Biochemist: The target is a META domain-containing protein from Demequina.

Its sequence is: MAVTTRWIAASAAGLVLMMSGCSSSTAPDPVGTWGAADNANPQLILSSDGTVTGTDGCNTLNGNWTLEGDTVEFGPFASTRMACPDVDTWLANAVSATIDFDAMHLMDSTGAQLGTLDKQES

The starting minibinder is: SNYKVEKEGGNIYIYFGDPKEIEVIKEFFKKKGLDPDKFSNEEFSKLSYEEMEELYEKLKKANQ

Modelled complex:
Amino acid sequence: MAVTTRWIAASAAGLVLMMSGCSSSTAPDPVGTWGAADNANPQLILSSDGTVTGTDGCNTLNGNWTLEGDTVEFGPFASTRMACPDVDTWLANAVSATIDFDAMHLMDSTGAQLGTLDKQES
Amino acid sequence: SNYKVEKEGGNIYIYFGDPKEIEVIKEFFKKKGLDPDKFSNEEFSKLSYEEMEELYEKLKKANQ
């Protein structure tokens, strides 16, 4: 009487499920508020409809965004041109961004890094 | 003149220190249901890029 040893290994199924979970979190999510909502601070608000609004700390920034691979590409901005003598308006020069967890790294048209915006709780 | 309202590589820049430009913006705000006396980041941020482009064209015509 050999008691049947049931070695039907179901171990491979568990690994497949874990790999699927990891894959779903690889793409950046640009949607959200980036930068503190403080006076004279730069901020961008990216919406799921592809719009972006915000401020460079002095003037409005109204535009659109797309995701090209892992890079956020901004279309042109429409902005006001008010004078703010003590504000560094660097965000107005942004044409693209990369996202590193909760930090958005903004670049100009030459690829030089302009600055960083931290993701805010909604 | 053209230096008061600019479009460069698709970017639109709206300067509003001139009384004629201010009147154009007020009428545009009225048409869009915005506050015509509130010239602030908050009020301008309610416009889309396309609406800002429409405003740019009106300002350009006013300066011709």

Structural biologist: The structures here are modelled, and every effect on binding is predicted rather than measured.

Biochemist: Does the binder swap S45N damage binding?

Structural biologist: It doesn't; predicted binding improves. The starting design has no reliable placement on the target, but this mutant does. N45, in the binder's second helix, rests against target T53, G54 and T60, and hydrogen-bonds to N62 and the G54 backbone. Its amide probably reaches partners that serine cannot. This mutant becomes the reference.

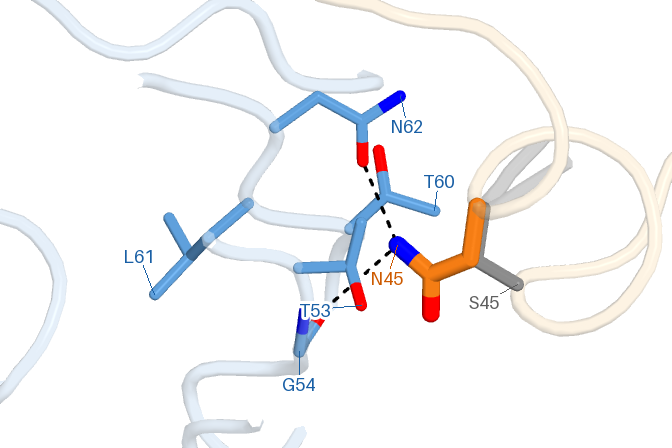
S45N beside target T53, G54, T60, L61 and N62, with the old side chain gray, the new one orange and target residues blue. Throughout, dashed lines are the polar contacts of just the one model drawn; only those that persist from model to model count as bonds in the text.

Biochemist: How does M52V bind compared with that reference?

Structural biologist: Far more weakly, by prediction. From the binder's third helix, M52 lies against target N62, A78 and S79, whereas the mutant finds no convincing position. Short, branched valine may fail to span the gap, and it suits helices less well. M52 stays.

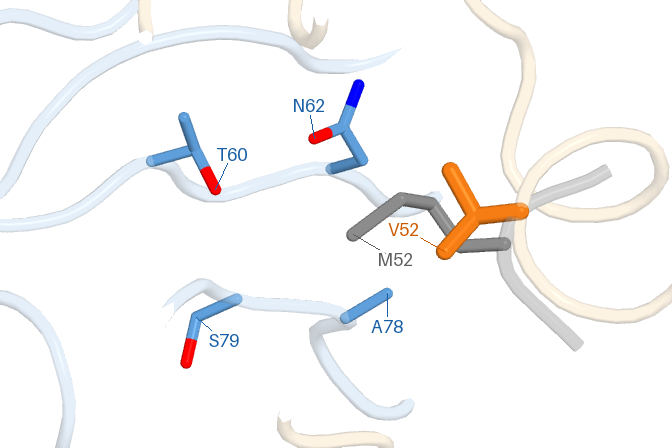
M52V with target T60, N62, A78 and S79.

Biochemist: Is it correct to say that L47D+S48R outperforms the reference?

Structural biologist: No, it is predicted to underperform badly. Both residues sit in the loop before the binder's third helix, where the L47 backbone hydrogen-bonds to target N62 and S48 grazes it. With the swaps, the binder's placement becomes uncertain. The new charges may unsettle the loop, but neither swap can be blamed alone, and both are dropped.

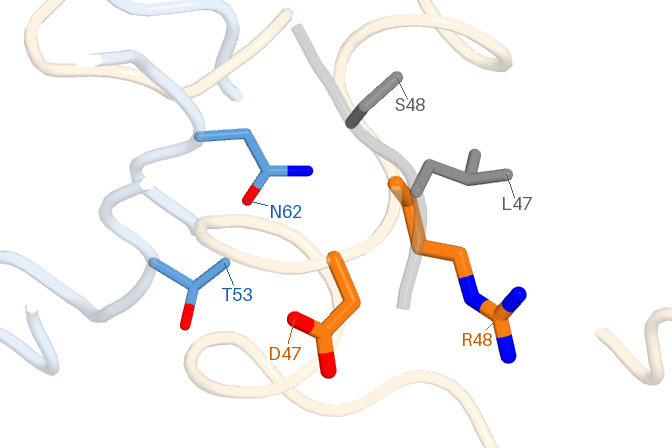
L47D+S48R laid onto the reference pose, with target T53 and N62.

Biochemist: Claim: F16M makes a better binder. Agree or disagree?

Structural biologist: Agree, it is predicted to bind better, and it is kept. In a loop following the binder's strand, F16 touches target T80 and M82, while M16 here touches only T80. Binder N45 gains a hydrogen bond to the target's L61 backbone but stops packing against T60, and binder Y49 leaves target G63. Flexible methionine may let the interface settle differently.

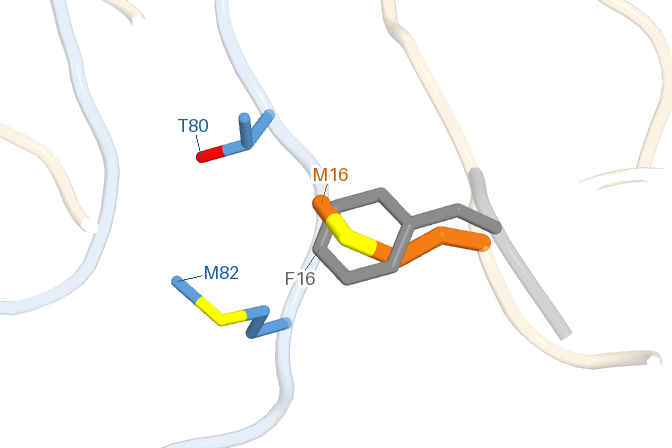
F16M with target T80 and M82.

Biochemist: Is binding better after I14S, or not?

Structural biologist: It is computed to be much worse. I14, in the binder's strand, pairs backbone to backbone with target S79 and R81, and the mutant has no dependable docking position. Serine has the same backbone groups, so I infer that isoleucine's strand preference or hydrophobic bulk holds them in place. I14 stays.

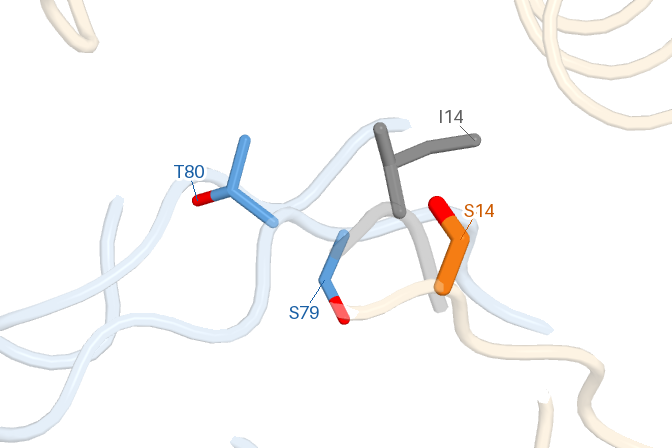
I14S laid onto the reference pose, with target S79 and T80.

Biochemist: Assess whether F44M+E50Q damages binding.

Structural biologist: It does; predicted binding suffers. In the binder's second helix, M44 preserves the backbone hydrogen bond to target N62 and the contact with T80, but loses T60. In the third helix, Q50 gives up a glancing contact with target N64. Binder N45 now leans on target T60, while binder N41 loses its bond to that residue's backbone. The aromatic ring may cover these threonines better, though the swaps aren't separated. Neither is kept.

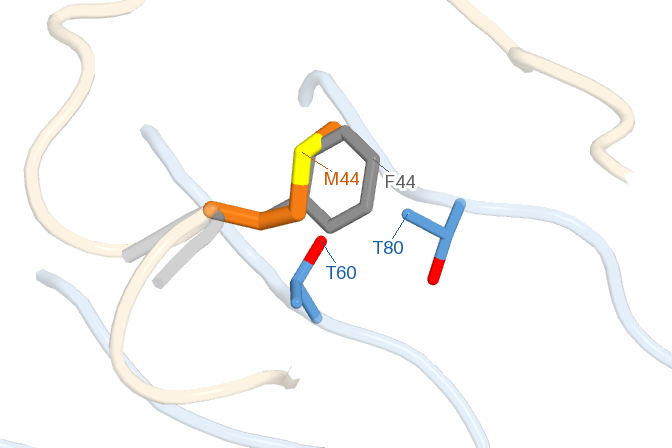
F44M with target T60 and T80.

Biochemist: Describe how S48D compares with the reference.

Structural biologist: It is expected to bind more weakly. The serine's light touch on target N62 goes, and aspartate makes no lasting contact. A negative charge may suit this binder loop poorly, but the contacts explain little. S48 stays.

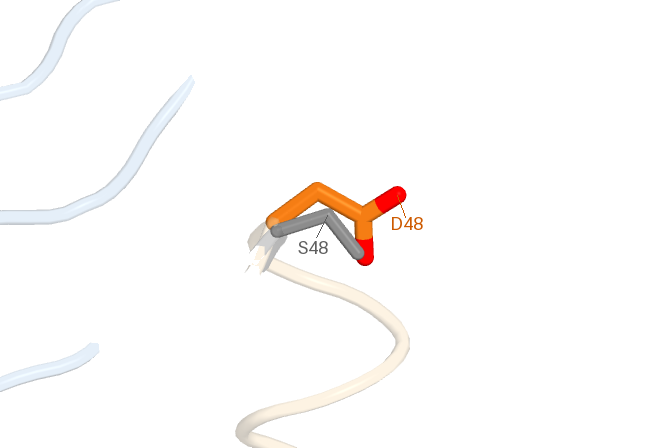
S48D, with no target residue close enough to draw.

Biochemist: Is it fair to say N41H outperforms the reference?

Structural biologist: Yes, in the prediction it does. N41, in the binder's second helix, hydrogen-bonds to target T55 and the C58 and T60 backbones, and touches N59 and T60. Histidine gives up those bonds and lies against T55 and T60. A ring against threonines may be worth more here than polar bonds that compete with water. H41 carries forward.

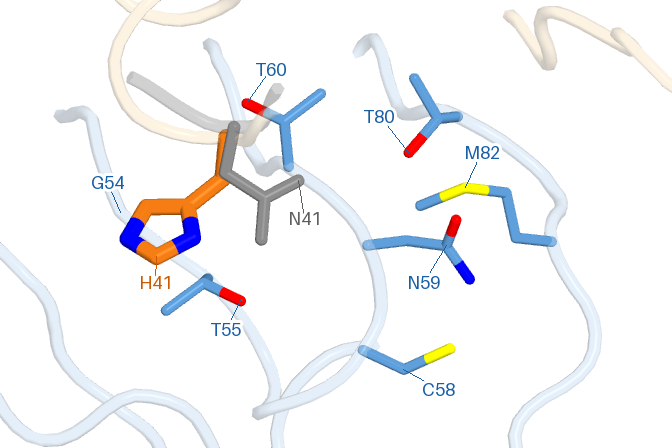
N41H with target G54, T55, C58, N59, T60, T80 and M82.

Biochemist: Suppose I claim that E51D is a better binder. Do you agree?

Structural biologist: I disagree; modelled binding is worse. Neither side chain at this spot in the binder's third helix holds a target contact, so the interface offers no explanation. Aspartate's lower helix propensity is one possibility. E51 stays.

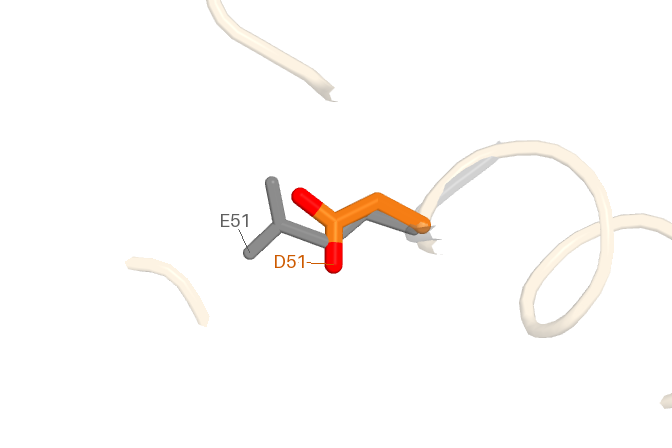
E51D, with no target residue near enough to show.

Biochemist: Is binding better after S48F, or not?

Structural biologist: No, it is predicted to be far worse. Where serine brushes target N62, phenylalanine leaves the binder without a credible placement. Together with the aspartate mutant and, less directly, the arginine one, this suggests that the loop prefers a small, neutral residue. The reference stands.

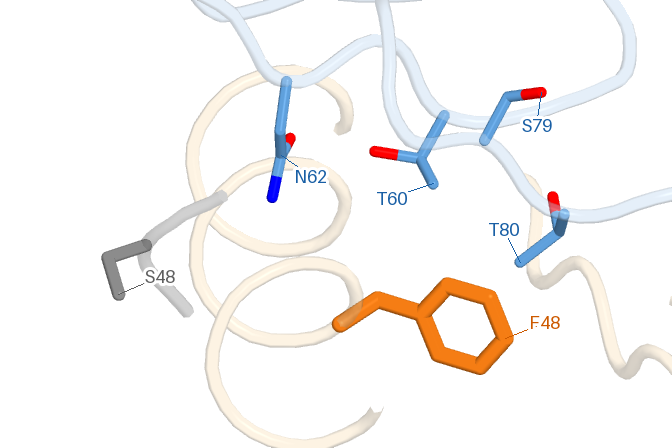
S48F laid onto the reference pose, with target T60, N62, S79 and T80.

Biochemist: Does I14S damage binding now that the reference carries H41?

Structural biologist: It does; predicted binding again suffers severely. Backbone pairing with target S79 and R81 gives way to an uncertain placement, so binder H41 apparently cannot compensate. I14 is retained.

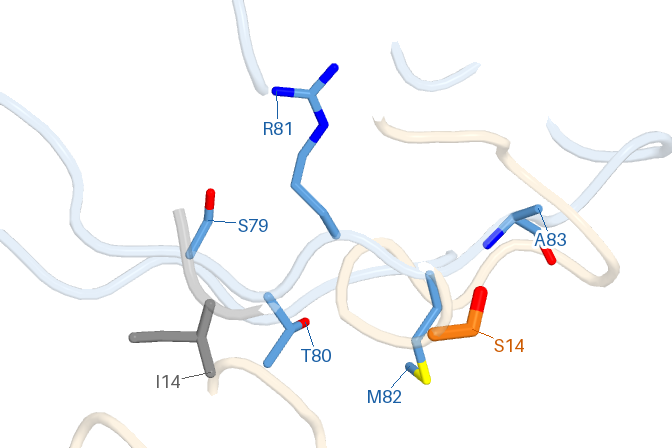
I14S laid onto the reference pose, with target S79, T80, R81, M82 and A83.

Biochemist: How does G17D bind relative to the reference?

Structural biologist: More tightly, the prediction says. Neither residue at this binder loop position steadily touches the target, although binder Y49 regains its contact with target G63. Replacing glycine may restrain the loop and help indirectly. D17 joins the reference.

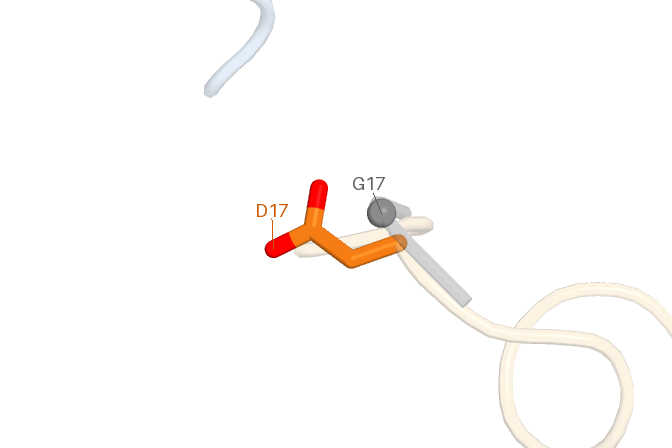
G17D, with no target residue close enough to draw.

Biochemist: Would it be correct to say that E23D+N45K outperforms the reference?

Structural biologist: No, its computed binding falls far short. Position 23, in the binder's first helix, has no steady target contact either way. K45 touches target G54 and T60, but loses asparagine's packing with T53 and its hydrogen bonds to T60, N62 and the G54 and L61 backbones. Binder H41 also trades target T55 for N59 and a bond to the C58 backbone. Losing the amide's network is the likelier cause, though E23D may contribute. Both swaps are dropped.

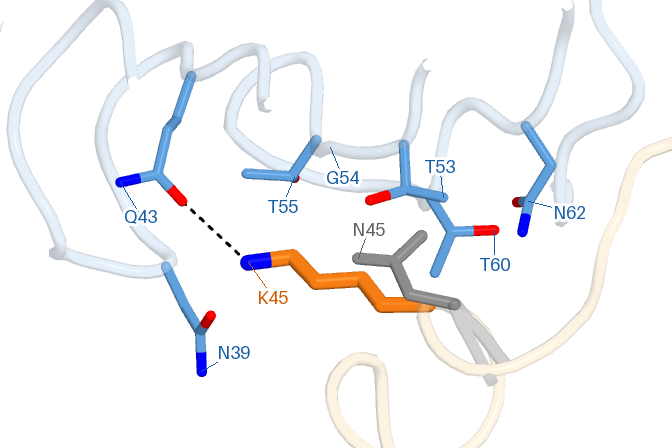
N45K with target N39, Q43, T53, G54, T55, T60 and N62.

Biochemist: Claim: K4N+V5P binds better than the reference. Agree or disagree?

Structural biologist: Agree, its modelled binding is better. These loop positions near the binder's N-terminus make no persistent target contact before or after, but binder I14 now nestles against target T80. A stiffer loop might help position the strand, though neither swap can take the credit alone. Both carry forward.

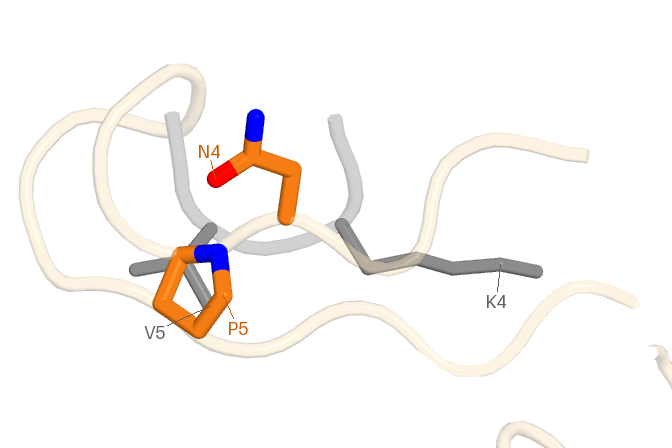
K4N+V5P, with no target residue near enough to show.

Biochemist: Is binding better after I12P, or not?

Structural biologist: It is much worse in the prediction. I12, in the binder's strand, pairs with the backbones of target F77 and S79 and sits against A78. P12 loses these contacts, the binder shifts, and binder N11 lets go of target F77 and A92. Proline lacks a backbone amide hydrogen, which probably breaks the pairing. I12 stays.

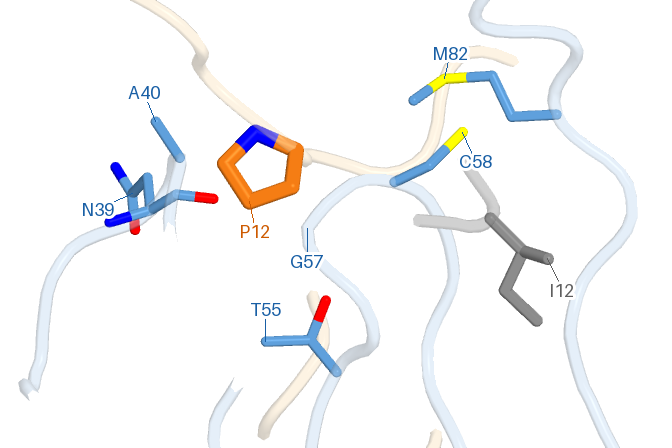
I12P, with the old binder laid onto the new pose beside target N39, A40, T55, G57, C58 and M82.

Biochemist: Assess whether N11I damages binding.

Structural biologist: It does; binding is expected to suffer. From the loop before the binder's strand, N11 hydrogen-bonds to the backbones of target F77 and A92 and rests against F77. Isoleucine only skims F77, and its side chain cannot form hydrogen bonds, which plausibly explains the loss. N11 stays.

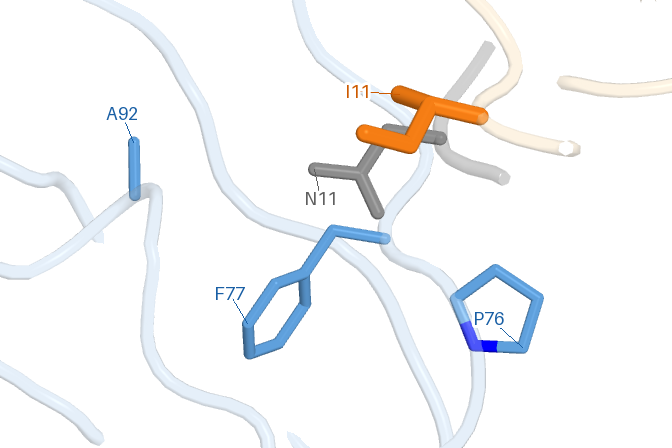
N11I with target P76, F77 and A92.

Biochemist: Which design is best overall?

Structural biologist: The one carrying K4N+V5P+F16M+G17D+N41H+S45N. It is predicted to bind far better than the start, with a confidently modelled interface.

Its sequence is: SNYNPEKEGGNIYIYMDDPKEIEVIKEFFKKKGLDPDKFSHEEFNKLSYEEMEELYEKLKKANQ

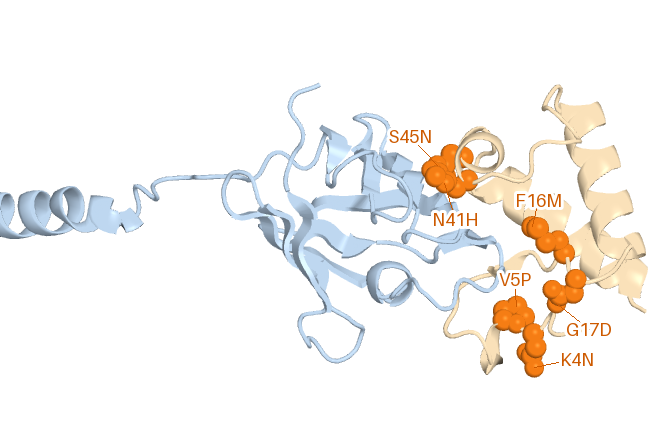
The whole final complex, with the target pale blue, the binder pale orange and side chains that differ from the start as orange spheres.

Biochemist: What does this target want from a binder?

Structural biologist: The predictions favor a binder strand paired with the backbone of target F77, S79 and R81. On the binder, that means strand-friendly isoleucines at 12 and 14, preceded by a hydrogen-bonding amide at 11. Flexible binder M16 meets target T80 and, in the final design, M82 too. Binder Y13, Y15 and Y49 add packing, although no swap tests them.

From the binder's helices, they favor a histidine at 41 and probably an aromatic ring at 44 against the target's threonines, an asparagine at 45 bonding to target G54, T60, L61 and N62, and a long methionine at 52 against target N62 and A78. Away from the interface, they favor binder D17, E51 and the pair N4 and P5.

They argue against proline at binder position 12, serine at 14, isoleucine at 11, valine at 52, bulk or charge at 48, and probably lysine at 45.